Client: The target is ribosomal RNA large subunit methyltransferase H from Alphaproteobacteria.

Target sequence: MEIALLAVGRLKAGPESELCRRYLERAQAVGRGLGFRGFQVAELSEGRAPRPEERKAQEAEALLAQVAADDFLVLLDEGGDELTSAAFAALLRKRAEAGCRRACFAIGGADGHGDALRGRAGAAIAFGRMTWPHQLARILLAEQLYRAMTILSGHPYHRA

Starting minibinder: MTDEEIIAKFRKLFASPDEDTRILAKLLLEYWLQQGGEKRKPRVKNPETFRRSFRKLFERLNR

Computed backbone of the complex, before any changes:
Amino acid sequence: MEIALLAVGRLKAGPESELCRRYLERAQAVGRGLGFRGFQVAELSEGRAPRPEERKAQEAEALLAQVAADDFLVLLDEGGDELTSAAFAALLRKRAEAGCRRACFAIGGADGHGDALRGRAGAAIAFGRMTWPHQLARILLAEQLYRAMTILSGHPYHRA
Amino acid sequence: MTDEEIIAKFRKLFASPDEDTRILAKLLLEYWLQQGGEKRKPRVKNPETFRRSFRKLFERLNR
């Protein structure tokens, strides 16, 4: 199953982008033996409309253009499910075993996710009931994807 | 929740044998301090939710 991250906004070069890249490379390395691949980030422009609802709608349209009809779409959203790392790993395994070819993780802009994207999503997940800065949100997702691969493979990382 | 508990969780992450975990700990600590998380009244809109979210995050990162 291919794993893709779809992020609104750009992460400038620096320690944050390097850490995110390393977690995704590590996830790809472990995940390859499990039938997972990709772990790539596509960055999309922030909406420029004056109102939050309009910005969210612009961003949702751009994100949906990257999502195929049979893709599993997961939102990173503060109202989503607060899964344990084991439950997150199980979610990925279940979709892969069901023959899902691609899982997309959407990280929204500052205004959150638009209604069109919410209506298409197959799941929503959270790292607590707060909005993280976009650098940390991306890094935390990348780390959890790596951790999920180590759980599924039996690698000792998740116990360190 | 006590600030001593959060600080102890950061110390555990900084003691990790995994270098990327230590780098993540630094970034999280910088954000925690920027928001005044060690203070009685942090700068965030909902201090209890902010501190609880960090506690839950540490449970993920230490398991």

Consultant: Every structure and binding outcome here is a computed prediction, not a measurement.

Client: Is L61F/R63K predicted to strengthen the binder's hold?

Consultant: No, predicted binding weakens. Phe61, ending the binder's third helix, rests against target Glu143 as leucine did, but the backbone hydrogen bonds from binder positions 60 and 61 to target Arg147 disappear, which may explain the decline. Lys63 loses arginine's faint contact.

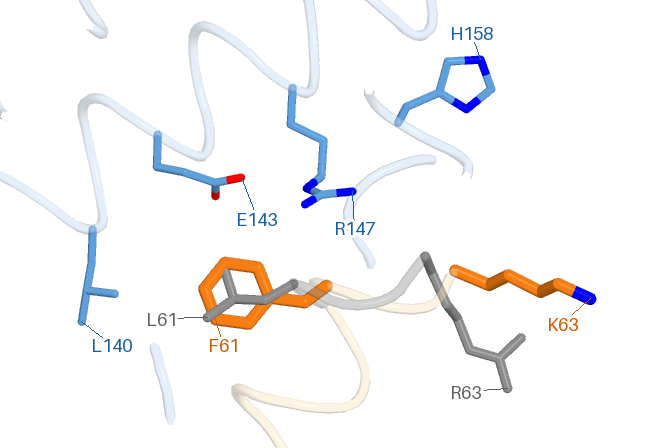
L61F/R63K near target Glu143 and Arg147, with old side chains gray, new ones orange and target residues blue. Only one of the repeated predictions is pictured each time, with dashes for its possible hydrogen bonds; some don't hold up in repeat predictions, and the text doesn't count them.

Client: Compared with the parent, does L57I/L61Q improve modelled binding?

Consultant: No, it declines sharply. Binder Leu57 packed against target Trp132 and Leu140, and Leu61 against Glu143. Neither replacement keeps steady contact, and the binder shifts.

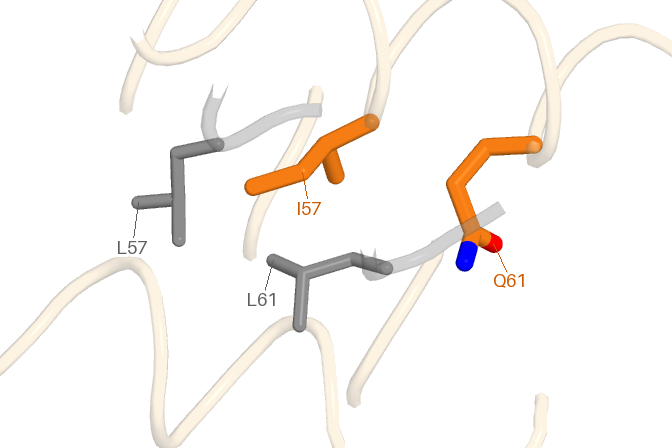
L57I/L61Q, with the old binder laid onto the new pose.

Client: What is the expected outcome of I23E/K41F/L61I/N62D?

Consultant: Binding is likely much impaired. Ile61 loses leucine's contacts, while Glu23, in the binder's second helix, puts a charge against hydrophobic target Leu19. Either could be costly. Positions 41 and 62 stay off the interface.

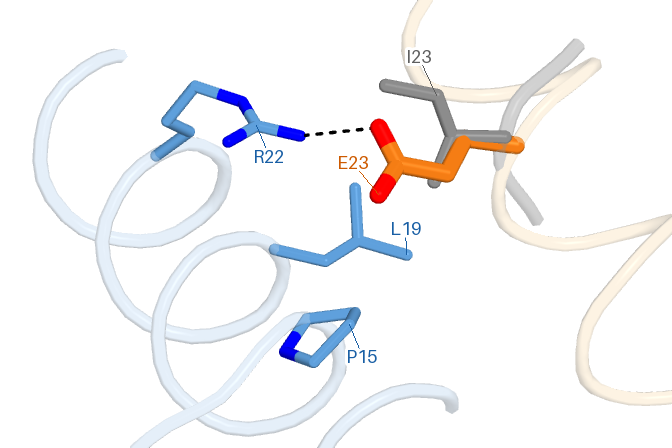
I23E beside target Pro15, Leu19 and Arg22.

Client: Is L57K/L61E likely to hurt the interaction?

Consultant: Yes, it likely hurts badly. Both charged replacements lose the leucines' packing, the binder moves, and its Lys56 loses a salt bridge to target Glu82. Lysine probably suits the greasy Trp132 and Leu140 patch poorly.

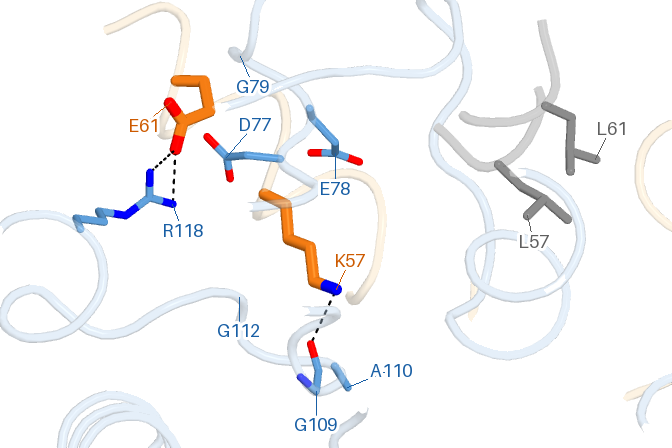
L57K/L61E near target Asp77, Glu78 and Arg118, with the old binder laid onto the new pose.

Client: Is I23L/T49V/L57V/R63Q predicted to bind more strongly or more weakly?

Consultant: More strongly in the model, so it becomes the parent. Leu23, Val49 and Val57 keep their predecessors' contacts. At the binder's tail, Gln63 turns a glancing touch into packing on target His158 and a backbone hydrogen bond with Arg147. Binder Leu24 and Leu28 also reach target Ile139 and Trp132, respectively. No mutation can take sole credit.

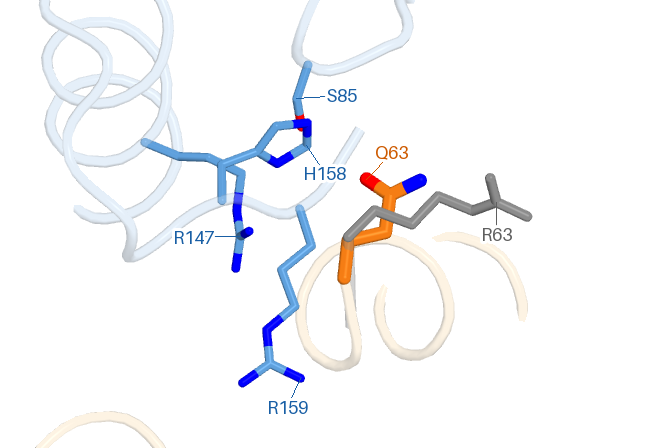
R63Q beside target Arg147, His158 and Arg159.

Client: Does Y31S/V57Y strengthen the predicted hold?

Consultant: No, it gets far weaker. Binder Tyr31 covered target Trp132, Pro133 and Leu136, a surface little serine only grazes. Tyr57, perhaps too bulky, loses valine's packing, and the binder changes position.

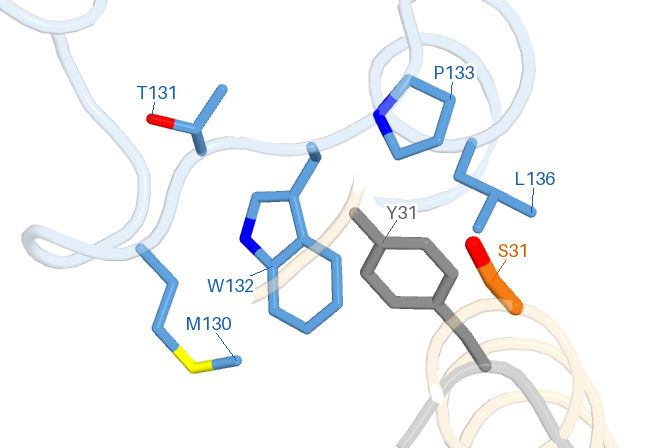
Y31S facing target Trp132, Pro133 and Leu136.

Client: Does L27Y/S53E/V57M/Q63A improve on the parent's modelled binding?

Consultant: No, it drops steeply. Tyr27 adds contact with target Pro15 and Leu19, and Met57 keeps valine's partners. However, Glu53 brings a negative charge near target Glu82, a plausible source of repulsion, and Ala63 no longer reaches target His158.

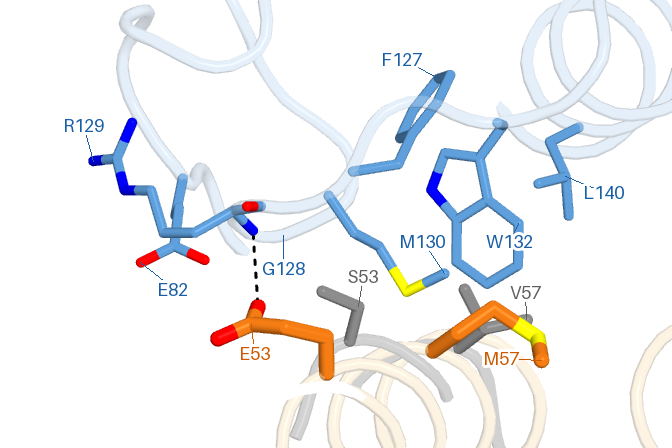
S53E/V57M near target Glu82, Arg129, Trp132 and Leu140.

Client: What should I expect from D20R/L27I/F50L/S53T?

Consultant: Likely a severe loss of binding, with no reliable placement on the target. Binder Asp20 formed salt bridges with target Arg22 and Arg26, which arginine would be expected to repel. The other mutations alter residues that touched target Glu16 and Met130, so blame remains uncertain.

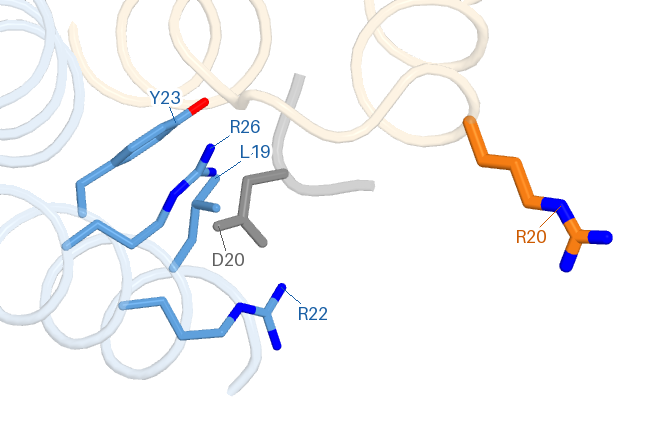
D20R near target Arg22 and Arg26, with the variant laid onto the earlier pose.

Client: Is D18N/L23Y/R60P/Q63K likely to harm binding?

Consultant: Yes, the predicted harm is large, and the binder shifts. Neutral Asn18 gives up aspartate's salt bridge to target Arg26, although Tyr23 still meets Leu19. Pro60, a helix breaker, loses arginine's contacts with target Leu140, Glu143, Gln144 and Arg147. Lys63 also disengages.

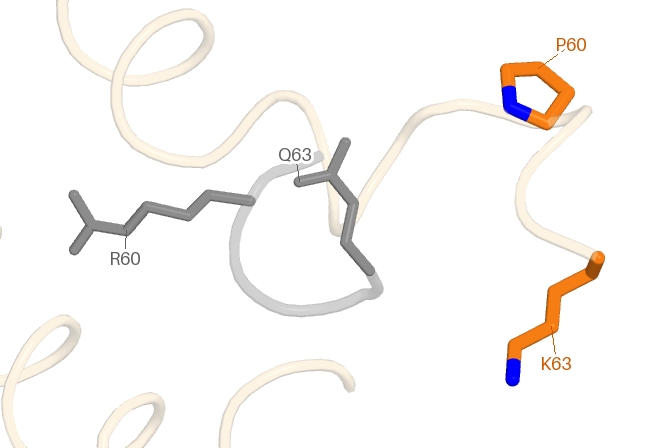
R60P/Q63K, with the old binder laid onto the new pose.

Client: Would L24Y/K56E be a stronger or weaker binder?

Consultant: A weaker one, by prediction. Tyr24 keeps leucine's contacts and adds target Leu140, but binder Leu28 and Tyr31 come off target Trp132. Glu56 replaces the salt bridge to target Glu82 with a likely repulsion.

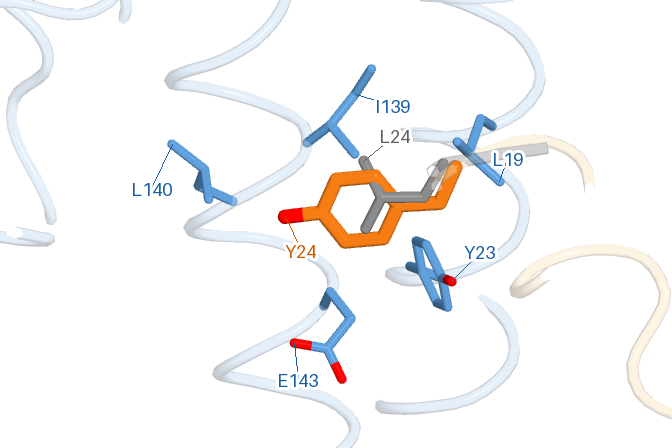
L24Y among target Leu19, Tyr23, Ile139 and Leu140.

Client: Is D18E/L23F/L28Q/V49N expected to tighten the hold?

Consultant: No, predicted binding is much weaker and the pose changes. Phe23 gains target Pro15, but Glu18, despite keeping its charge, loses the Arg26 salt bridge. Polar Gln28 trades target Leu136 for Leu140, probably a poor match for that hydrophobic surface, and Asn49 leaves target Arg129.

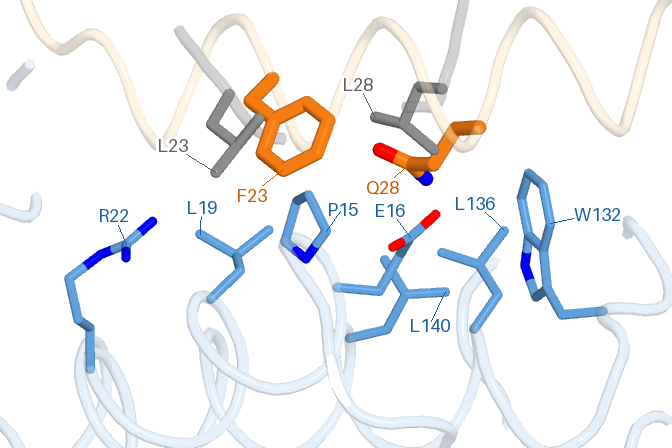
L23F/L28Q near target Pro15, Leu19, Trp132 and Leu140.

Client: Does modelled binding improve with T21V/L28F/R60K/Q63E?

Consultant: No, it declines. Val21, Phe28 and Glu63 gain contacts with target Tyr157, Leu140 and Ser85, respectively. Yet Lys60 swaps arginine's network, including the Glu143 salt bridge, for a hydrogen bond to target Leu83's backbone. Charge alone may not replace arginine's broad hydrogen-bonding head.

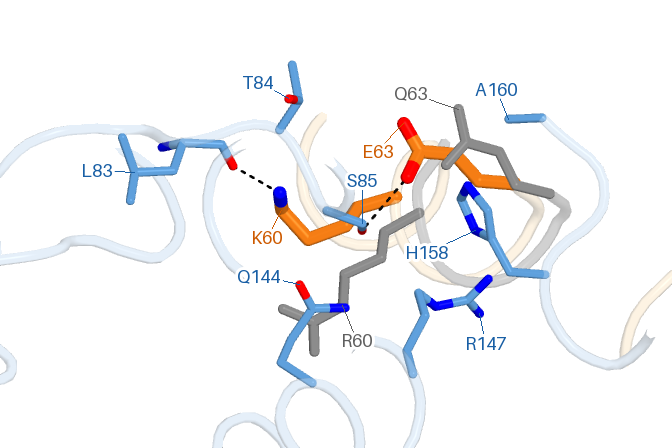
R60K/Q63E near target Leu83, Ser85, Arg147 and His158.

Client: What is the forecast for F54Y/V57P?

Consultant: Binding is likely far poorer. Binder Phe54 lay against target Met130 and Trp132, with Val57 alongside. Both replacements lose contact as the binder repositions. Proline may distort the third helix, so the tyrosine's own effect is unclear.

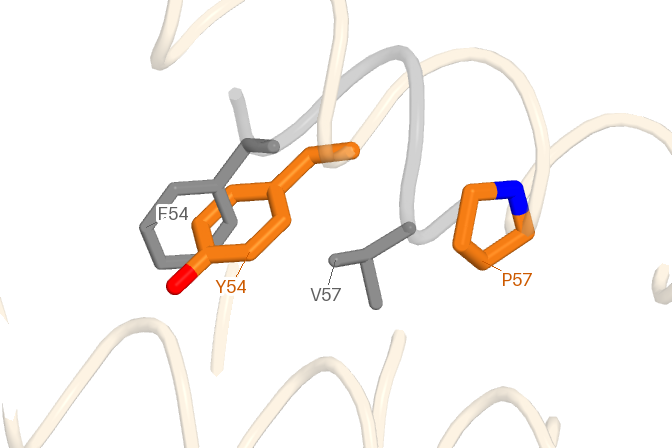
F54Y/V57P, with the old binder laid onto the new pose.

Client: Is I6V/E30A likely to hurt?

Consultant: No, the interaction probably stays the same. These positions, in the binder's first and second helices, make no steady target contact before or after. The parent stays.

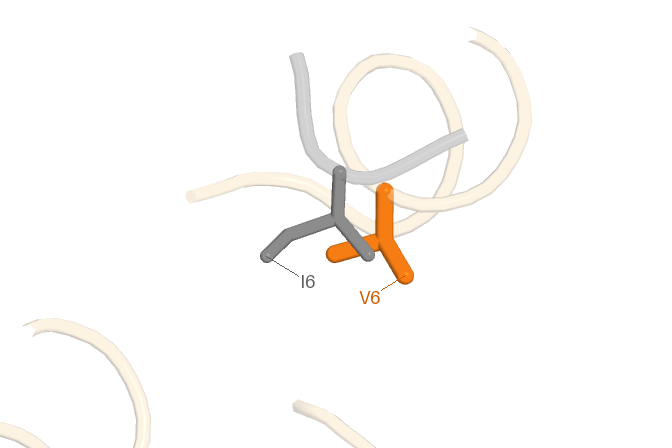
I6V, with no target residue nearby.

Client: Is R55Q/N62L a stronger or weaker binder in the model?

Consultant: It is predicted to be stronger and becomes the parent. Neither third-helix position holds the target before or after. Binder Ser53 gains a hydrogen bond to target Met130's backbone, while binder Tyr31 leaves Trp132. Leucine favors helices more than asparagine does, which might help, but the contacts offer no clear explanation.

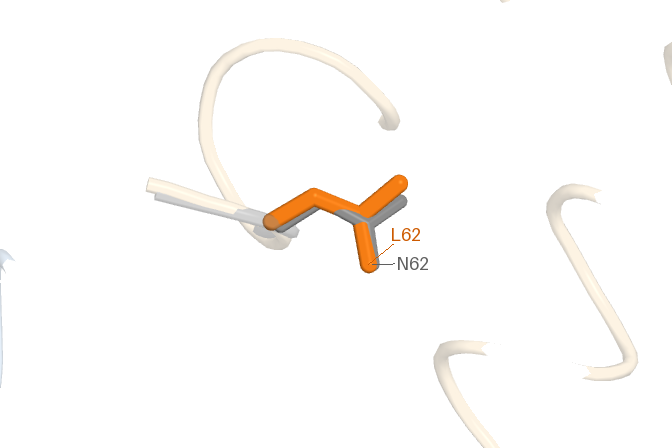
N62L, with no target residue nearby.

Client: Does K9S/E38G/K56Q/Q63R strengthen predicted binding?

Consultant: No, it stays roughly level, and the parent is kept. Gln56 exchanges the salt bridge with target Glu82 for a hydrogen bond to Gly128's backbone. Arg63 trades target Arg147 and His158 for a backbone bond with Arg159. These swaps may balance out, and positions 9 and 38 remain out of contact.

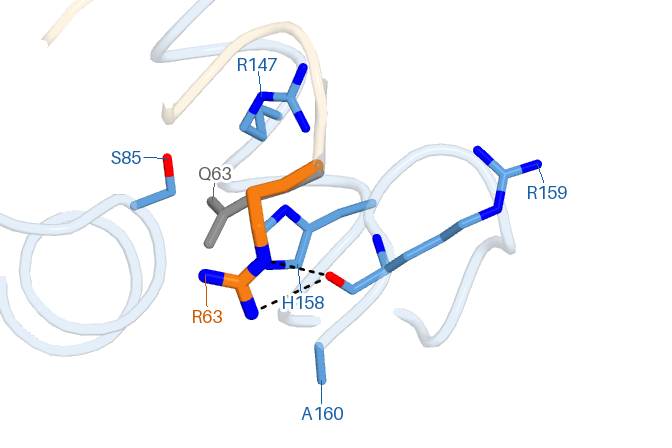
Q63R near target Arg147, His158 and Arg159.

Client: Against the parent, does D18A/D20E/L24N/Q63R improve modelled binding?

Consultant: No, it falls greatly, and no trustworthy pose emerges. Ala18 cannot pair with target Arg26, Glu20 lengthens a well-connected aspartate, and Asn24 is polar where leucine met target Leu19, Tyr23 and Ile139. These seem likelier causes than Arg63, which the previous candidate tolerated.

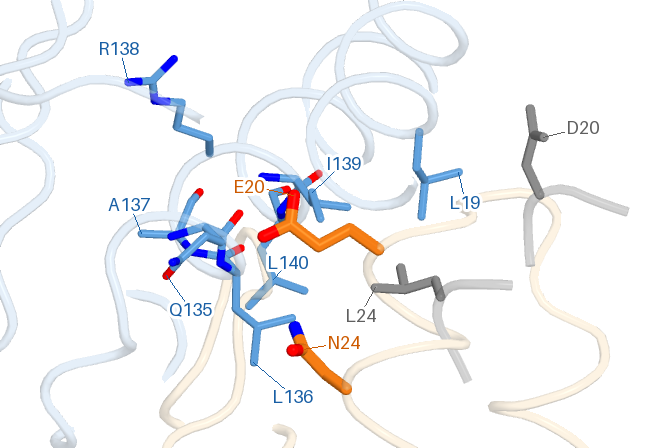
D20E/L24N near target Leu19, Leu136 and Ile139, with the variant laid onto the earlier pose.

Client: What outcome is expected for D18N/L27T/F54L/R60H?

Consultant: Likely much weaker binding. His60 hydrogen-bonds to target Leu83, Ser85 and Gln144 but lacks the Glu143 salt bridge, and Asn18 loses the one to Arg26. Leu54 only brushes target Trp132, while Thr27 moves from target Glu16 to Leu136. The new contacts apparently cannot offset these losses.

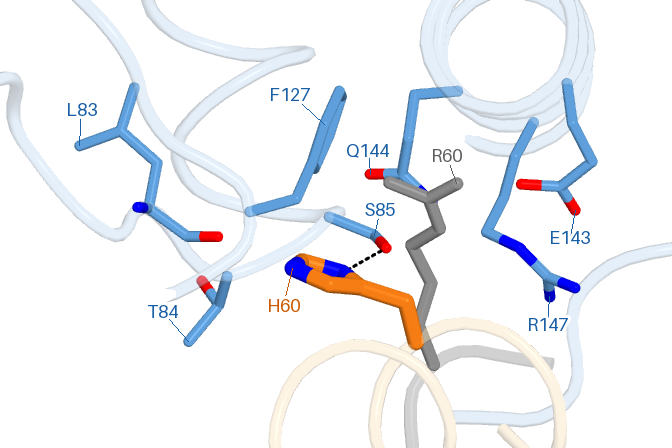
R60H near target Leu83, Ser85, Glu143 and Gln144.

Client: Which design comes out best?

Consultant: The one combining I23L/T49V/L57V/R63Q with R55Q/N62L. It has a confidently modelled interface and is predicted to bind better than the start.

Final sequence: MTDEEIIAKFRKLFASPDEDTRLLAKLLLEYWLQQGGEKRKPRVKNPEVFRRSFQKVFERLLQ

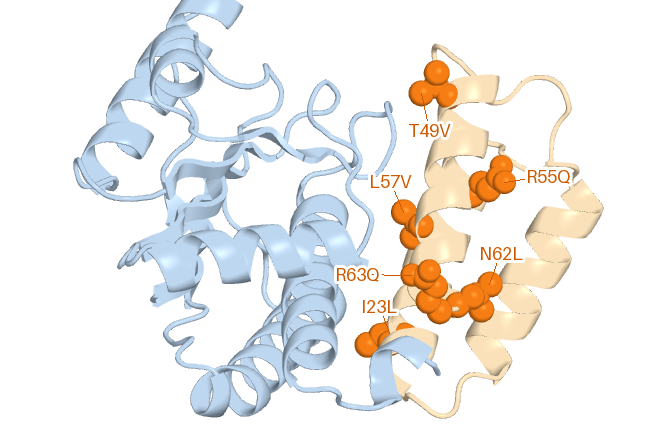
The final complex, with the target pale blue, the binder pale orange and changed side chains as orange spheres.

Client: What does this target want from a binder?

Consultant: The predictions favor a hydrophobic face across the second and third helices. Binder Leu23 and Leu24 cover target Leu19, while Leu28, Tyr31, Phe50, Phe54 and a compact Val57 cover the patch formed by target Met130, Trp132, Leu136 and Leu140.

Around that face, they favor aspartates at binder positions 18 and 20 for target Arg22 and Arg26, a small Ser53 for the backbone of target Arg129 and Met130, and Arg60 with Leu61 at target Glu143. Positions 56 and 63 seem more flexible.

They disfavor acids near target Glu82, a positive charge at binder position 20, prolines in the third helix, and polar replacements on the hydrophobic face. Because the mutations came in groups, each of these preferences is an inference.